Client: A tyrosine on one of the target's helices, met by both a loop and a helix of the starting binder, marks this site. The target is an Immunity protein 35 domain-containing protein from Spirosoma.

Target sequence: MLTFESARELAQSYIHKMNENHVDYDPVYLSYLRRNDPTYTQVKTTLVLTDSQEESFGWIFFYNSKEFLETGNLSYALGGNSPIIINKQTGELWETGTAHPVEYYIEKYKAKIKTV

Starting minibinder: MSEESKDDFKERMAEKGLPVPYPRGQPMIRLILKSKEDFEDFRKFLEEHKERLLSLVEDEELREYIEDSYKEIFGALERAEELAEKLLKKRRRR

The predicted pose of the binder on its target:
């Protein structure tokens, strides 16, 4: 069974992997922004863990941009950065999604682990 | 849907010369849009973009993939709008 610190290390590794391939905008959003400013360019931010939430199965880890946390500049704040579930028994990392509130993914995950 | 299923659908889109709705991980949105008008305008843009893409695809599995992908993008927009509202309320209290 994982400690919180071990689970956080797993989440950190996942965030590091995202930072290696991360872009601040998906192509659709960038296309939208360029409608009014054709010279608009991507701004790269660095993702860091922020908060965590304990659950019966483990933890939920949240993240946002380092630049927002350090400066308070709202333009660096991220939306749609869906949290990560870490199972304390198995070490499984499960990506949530953005289509629903976090509560939906908590219940979906609980249902998933009951059938396995 | 499994990671392998998502990668398969992305490959199928690319083979047809069609754009992938969000090619990497999750559809993250920086809070450049802050007003209700901005979010509604982008939402309208997204709906139009989705409908244009769907007009090029007849395969039901691929159409479902497109619909599901846009659900994720619309959800990300909703999360961004919620965050923007929360952060702007904090500023007004000062």

How does the binder sit?

Consultant: All structures and binding outcomes here are computed, not measured. A long binder loop runs past that tyrosine, the target's Tyr29. The binder's second helix faces the target's Tyr32, and its third reaches the target's Gly79 and Thr98. Each design makes substitutions in the baseline, the best binder so far.

Client: What comes of alanine in place of Ile32, glutamate in place of Phe45 and phenylalanine in place of Leu87?

Consultant: Predicted affinity is lower, so the starting binder stays. In the second helix, Glu45 forms a salt bridge with the target's Arg35 but gives up packing on its Val28 and Tyr32, possibly a poor trade. Ala32 and Phe87 keep their old partners and add others.

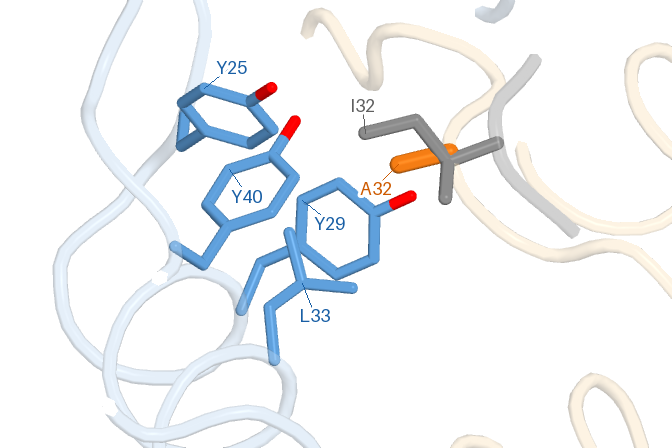
Alanine in place of Ile32 near the target's Tyr29, Leu33 and Tyr40, with the old side chain gray, the new orange and target residues blue. In every panel, a dashed line is a polar contact in that particular model; only those that persist from model to model count as bonds in the text.

Client: And leucine in place of Tyr22?

Consultant: This is expected to be a stronger binder and becomes the baseline. The loop tyrosine only grazed the target's Asp26. Leucine packs against Asp26 and Pro27 and hydrogen-bonds to Asp26 through its backbone. Its shape probably lets the loop settle closer, as the binder's Pro19 and Pro21 also gain contacts.

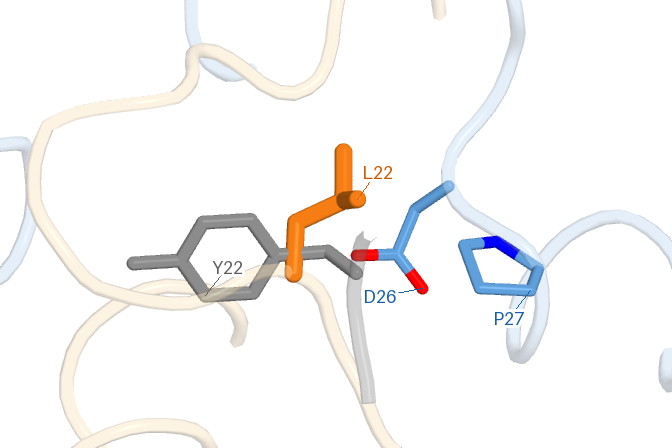
Leucine in place of Tyr22 beside the target's Asp26 and Pro27.

Client: What about glutamine in place of Met28, leucine in place of Phe42 and arginine in place of Phe45?

Consultant: It is predicted to bind far more weakly and is dropped. No reliable bound arrangement emerges, so the new contacts are unknown. Both phenylalanines lay against the target's Tyr32, and removing those rings together may be the cost.

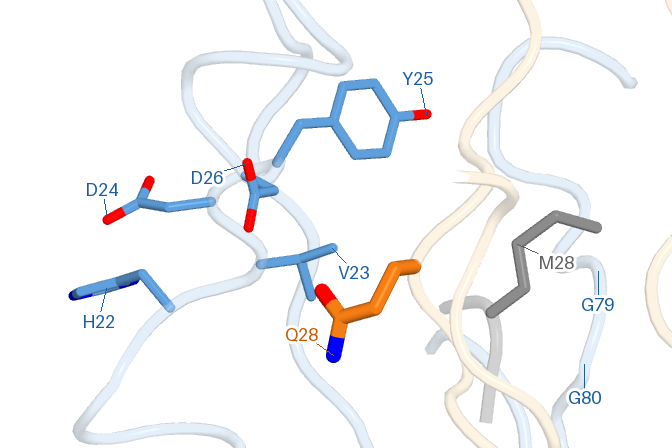
Glutamine in place of Met28 near the target's Asp24, Asp26 and Gly80.

Client: Asparagine in place of Phe42, with leucine in place of Ala76?

Consultant: Predicted affinity is much lower, again without a trustworthy placement, and the baseline holds. Asparagine is small and polar where a ring met the target's Tyr29 and Tyr32. In the third helix, leucine may crowd the target's Gly79 and Thr98, which alanine already touched.

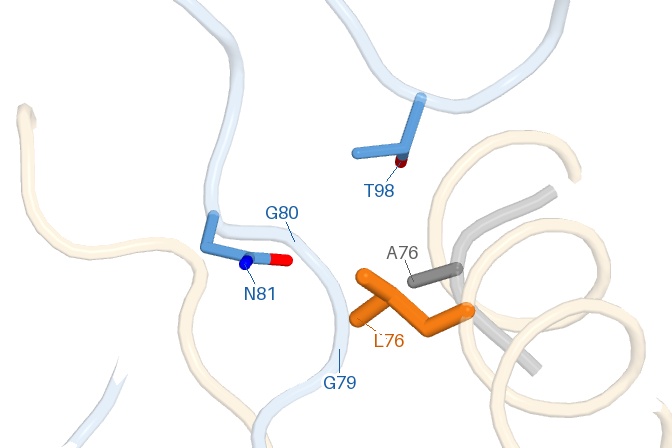
Leucine in place of Ala76 near the target's Gly79, Gly80 and Thr98.

Client: How about isoleucine in place of Arg30, lysine in place of Leu31 and tyrosine in place of Phe42?

Consultant: A much weaker binder is expected, so none is kept. The binder shifts position. Ile30 meets the target's Leu74 instead of arginine's broad set of partners, and Lys31 loses leucine's packing on the target's Tyr29 and Gly79. Tyr42 keeps both aromatic partners, which suggests trouble in the loop.

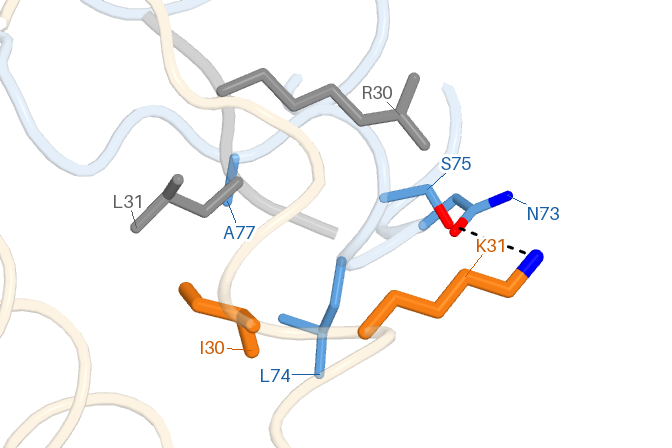
Isoleucine in place of Arg30 and lysine in place of Leu31 near the target's Leu74 and Ser75, with the old binder laid onto the new pose.

Client: What happens with lysine in place of Met28 and proline in place of Arg30?

Consultant: The design is predicted to bind more tightly, and both carry forward. Lys28 packs on the target's Asp24 and Leu47, and its backbone pairs with the target's Asp26 instead of Gly80. Pro30 rests on the target's Tyr25, Tyr29 and Leu78. Proline suits aromatic faces and may stiffen the loop, though the credit cannot be divided.

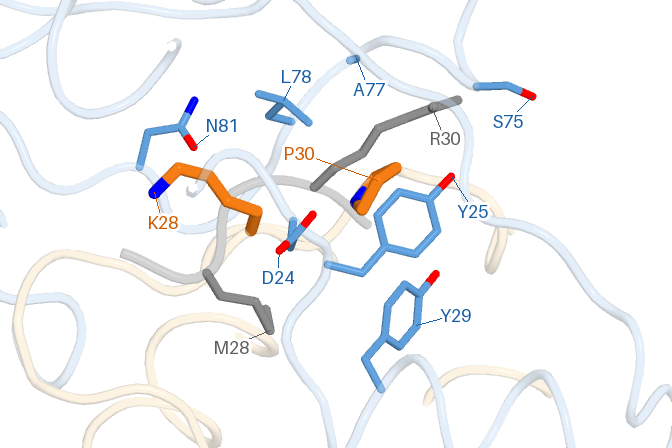
Proline in place of Arg30 and lysine in place of Met28 near the target's Asp24, Tyr25, Tyr29 and Leu78.

Client: Threonine in place of Ile32 and valine in place of Phe45?

Consultant: Predicted affinity is far lower, and both are discarded. Thr32 trades packing on the target's Leu33 for a hydrogen bond to its Tyr29. Val45 still touches the target's Tyr32 but seems too short to reach Val28 and Arg35 as the ring did.

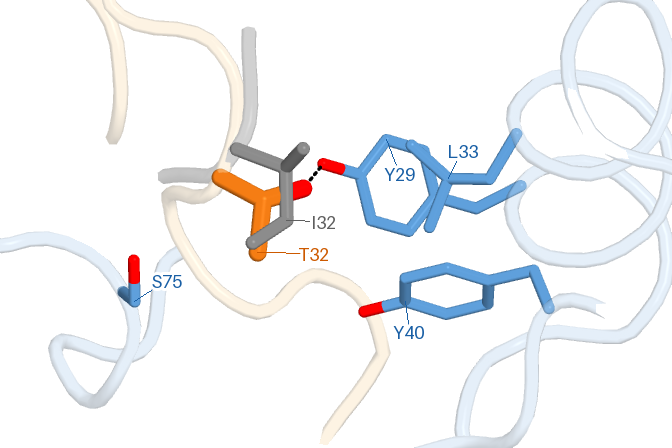
Threonine in place of Ile32 near the target's Tyr29 and Leu33.

Client: And phenylalanine in place of Leu22, valine in place of Leu33 and tyrosine in place of Phe42?

Consultant: That is expected to be a far weaker binder, leaving the baseline unchanged. Phe22 loses the target's Pro27 and the backbone bond to its Asp26, echoing the original tyrosine's poor fit. Val33 leaves the target's Tyr29 and Tyr32 for its Leu74, while Tyr42 retains its packing.

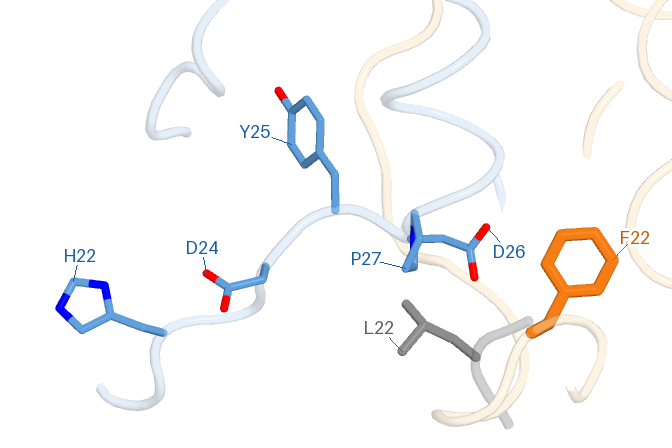
Phenylalanine in place of Leu22 beside the target's Asp26 and Pro27.

Client: What does alanine in place of Gly75 do?

Consultant: It is predicted to bind much more weakly, so glycine stays. This third-helix position only brushed the target's Thr98 and Ala99. Alanine packs on Ala99, but the binder's Gly25, Pro27 and Lys28 lose contacts. Even a methyl group may disturb the seating here, though the contacts hardly explain so large a drop.

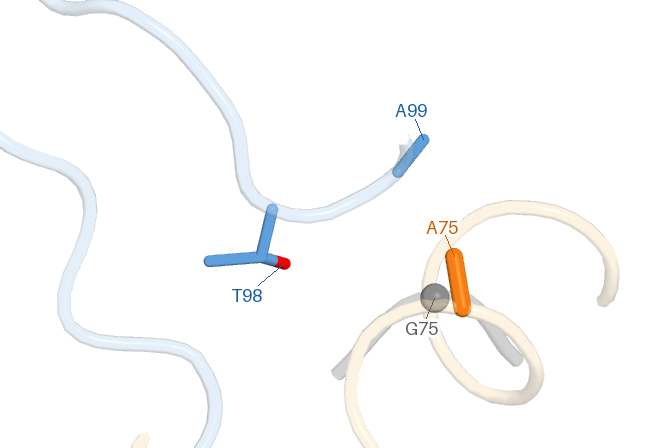
Alanine in place of Gly75 beside the target's Thr98 and Ala99.

Client: Lysine in place of Gln26, valine in place of Ile32 and leucine in place of Ala84?

Consultant: Predicted affinity is higher, making this the baseline. In the third helix, Leu84 reaches the target's Leu74, a plausible hydrophobic gain where alanine had no lasting contact. Lys26 stays peripheral. Val32 gains a backbone bond to the target's Tyr29, but so did Ala32 in a rejected design, so that bond alone seems insufficient.

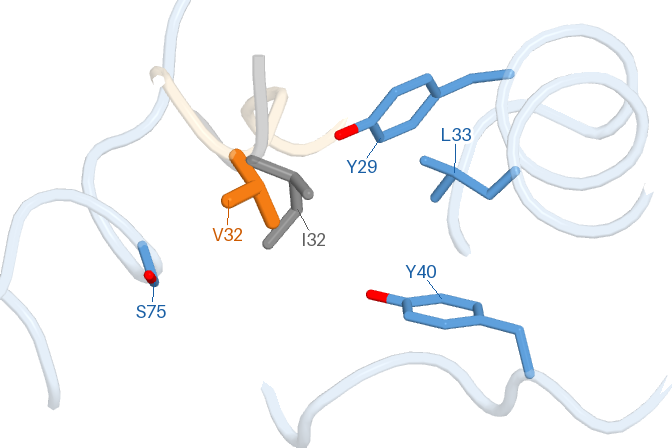
Valine in place of Ile32 near the target's Tyr29 and Leu33.

Client: How does it fare with tyrosine in place of Gly25, valine in place of His49 and glutamine in place of Arg79?

Consultant: Predicted affinity is much lower, and the design is set aside. Tyr25 loses glycine's backbone pairing with the target's Thr96, and the binder's neighboring Arg24 comes off the target's Trp94. A bulky ring may not suit this stretch of loop. Val49 loses the target's Val28, and Gln79 bonds to the target's Gly80 instead of Thr98.

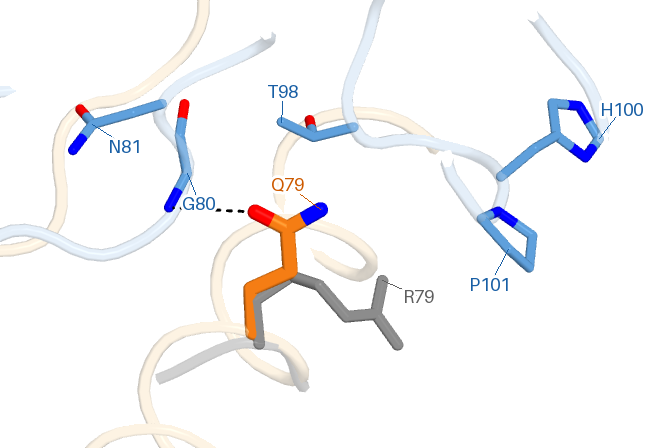
Glutamine in place of Arg79 near the target's Gly80 and Thr98.

Client: What about glutamate in place of Asp38, alanine in place of Leu77 and lysine in place of Leu83?

Consultant: A stronger binder is expected, and all three are adopted. Glu38 and Ala77 make little or no target contact, like their predecessors. Lys83, in the third helix, packs on the target's Gly79, where leucine only skimmed nearby residues. The binder's Ile29 and Leu31 also gain backbone bonds to the target's Gly79 and Ala77, which may explain the improvement.

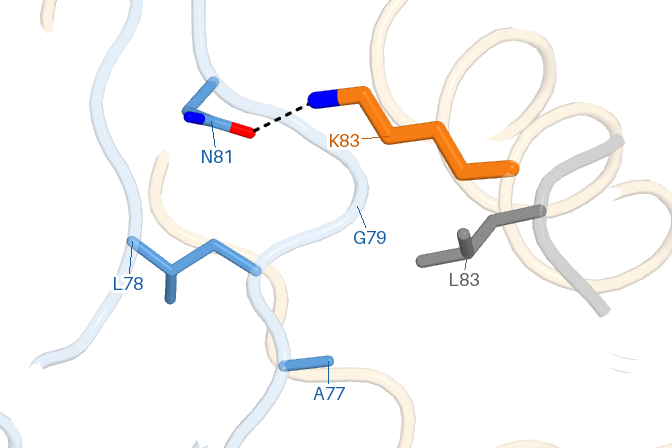
Lysine in place of Leu83 near the target's Leu78 and Gly79.

Client: Asparagine in place of Lys34, together with arginine in place of Phe45?

Consultant: The design is predicted to bind far more weakly and is rejected. Asn34 loses the loop's hydrogen bond to the target's Ser75. Arg45 keeps only the target's Tyr32, giving up Val28, Ser31 and Arg35. Its positive charge may also sit badly near Arg35.

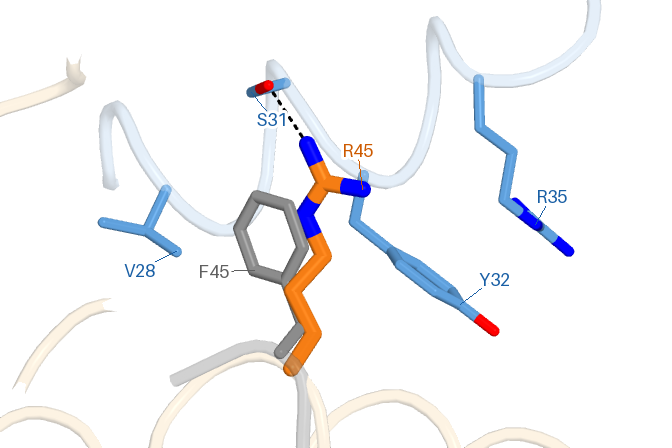
Arginine in place of Phe45 near the target's Val28, Ser31, Tyr32 and Arg35.

Client: And glutamine in place of Leu22 with methionine in place of Leu33?

Consultant: Predicted affinity is lower, so both leucines remain. Gln22 still meets the target's Asp26 and Pro27, and Met33 its Tyr29 and Tyr32. The contacts don't explain the loss, although both new side chains are more flexible and may cost more to hold still.

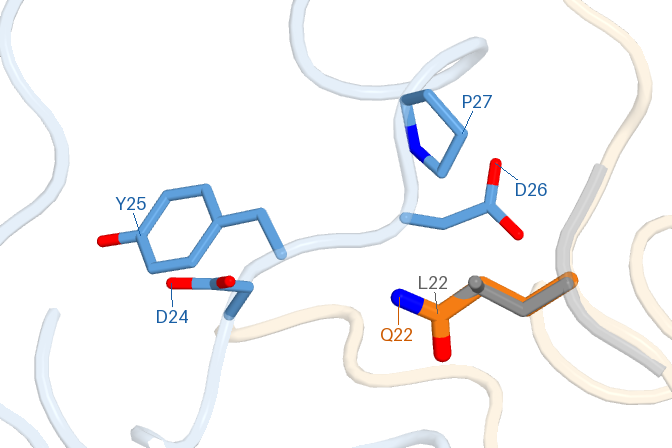
Glutamine in place of Leu22 beside the target's Asp26 and Pro27.

Client: Valine in place of Pro27 and phenylalanine in place of Tyr70?

Consultant: This is predicted to bind more tightly and takes over as the baseline. Val27, like proline, only skims the target, and Phe70 makes no steady contact. The effect may be indirect: the binder's Lys28 gains packing on the target's Met18 and Tyr63, perhaps because its neighbor's backbone is freer.

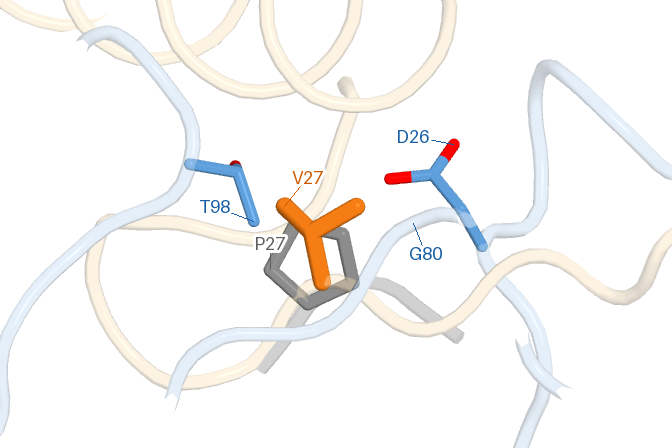
Valine in place of Pro27 near the target's Asp26, Gly80 and Thr98.

Client: What comes of threonine in place of Ile29 and serine in place of Pro30?

Consultant: It is expected to be a weaker binder, so neither is retained. Thr29 packs on the target's Tyr25 but loses its Tyr29 and the backbone bonds to Gly79 and Gly80. Ser30 gives up proline's hold on both tyrosines. Small polar groups appear to cover these rings poorly.

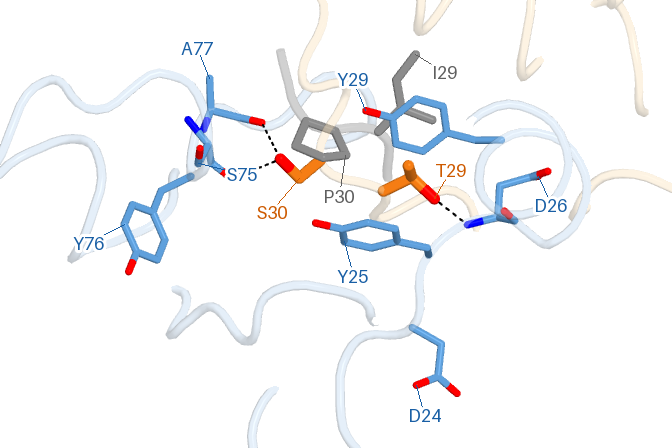
Threonine in place of Ile29 and serine in place of Pro30 near the target's Tyr25 and Tyr29.

Client: How about aspartate in place of Ile29, aspartate in place of Glu38 and arginine in place of Ala76?

Consultant: Predicted affinity is far lower, and the baseline stands. Asp29 keeps the backbone bonds but brings negative charge near the target's Asp26. Arg76 forms a salt bridge with Asp26, yet loses packing on the target's Gly80 and backbone pairing with its Thr98, suggesting crowding. Asp38 remains marginal.

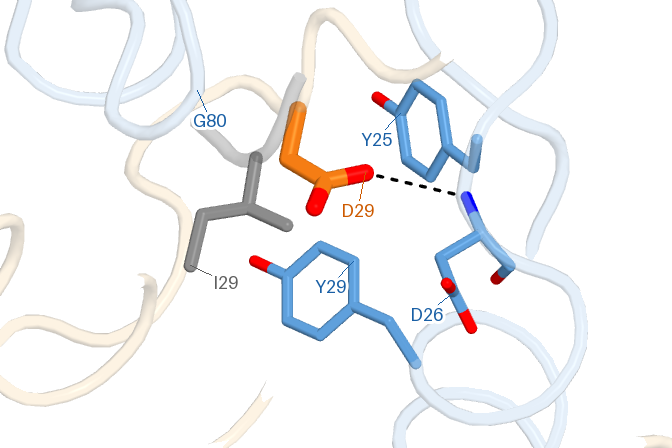
Aspartate in place of Ile29 near the target's Asp26, Tyr29 and Gly80.

Client: Serine in place of Phe42 and tryptophan in place of Lys71?

Consultant: A much weaker binder is expected, so both are dropped. Ser42 still touches the target's Tyr32 but no longer reaches its Tyr29. Trp71, like lysine, scarcely meets the target's Ala99, making the missing phenylalanine the likelier cause.

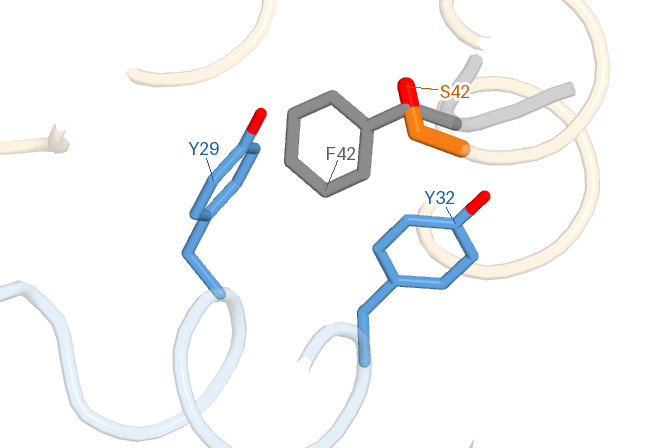
Serine in place of Phe42 beside the target's Tyr29 and Tyr32.

Client: And isoleucine in place of Leu22 with phenylalanine in place of Lys28?

Consultant: It is predicted to bind much more weakly and is not kept. Ile22 stops packing on the target's Asp26. Phe28 reaches the target's Asn81 but loses its Met18, Leu47 and Leu78. A rigid ring may fit that surface less well than lysine's flexible chain.

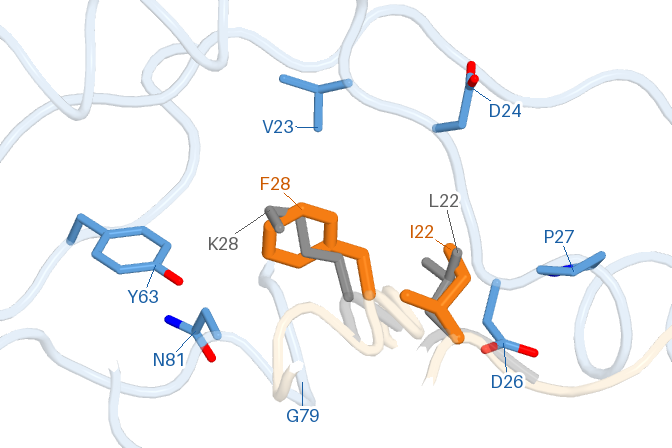
Phenylalanine in place of Lys28 and isoleucine in place of Leu22 near the target's Val23, Asp26, Pro27 and Tyr63.

Client: Which design is best overall?

Consultant: The baseline that gained Val27 and Phe70. Its interface is confidently modelled, and its predicted affinity is far higher than the starting binder's.

Final sequence: MSEESKDDFKERMAEKGLPVPLPRGKVKIPLVLKSKEEFEDFRKFLEEHKERLLSLVEDEELREYIEDSFKEIFGAAERAEEKLEKLLKKRRRR

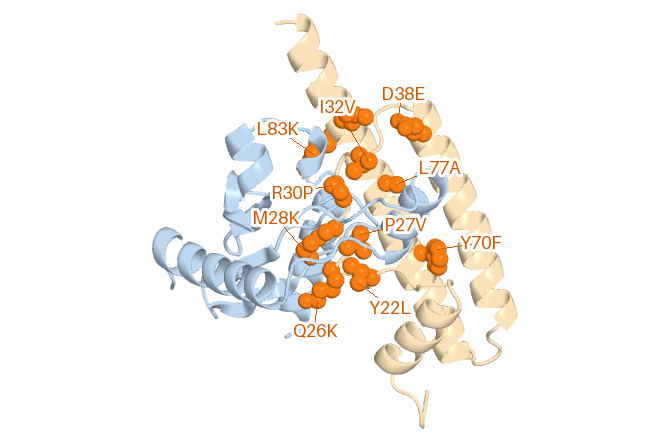
The whole final complex, with the target pale blue, the binder pale orange and side chains that differ from the start as orange spheres.

Client: So what does this target want?

Consultant: The predictions favor nonpolar cover for the target's Tyr29 and Tyr32, supplied by the binder's Ile29, Pro30, Leu33, Phe42 and Phe45. They favor leucine at binder position 22 against the target's Asp26 and Pro27, and lysine's long chain at 28 against the target's Met18, Leu47 and Tyr63. The binder's loop pairs its backbone with the target's Ala77, Gly79 and Gly80, and small residues suit binder positions 25, 75 and 76, near the target's Thr96 to Ala99.

They disfavor bulk at those small positions, aromatic rings at 22, polar residues at 29, and trading close packing for a salt bridge. Every design replacing Phe42 or Phe45 is predicted to bind more weakly, though always alongside other substitutions. Only the preferences for Leu22 over tyrosine and Gly75 over alanine rest on lone substitutions; the rest are inferred from combinations.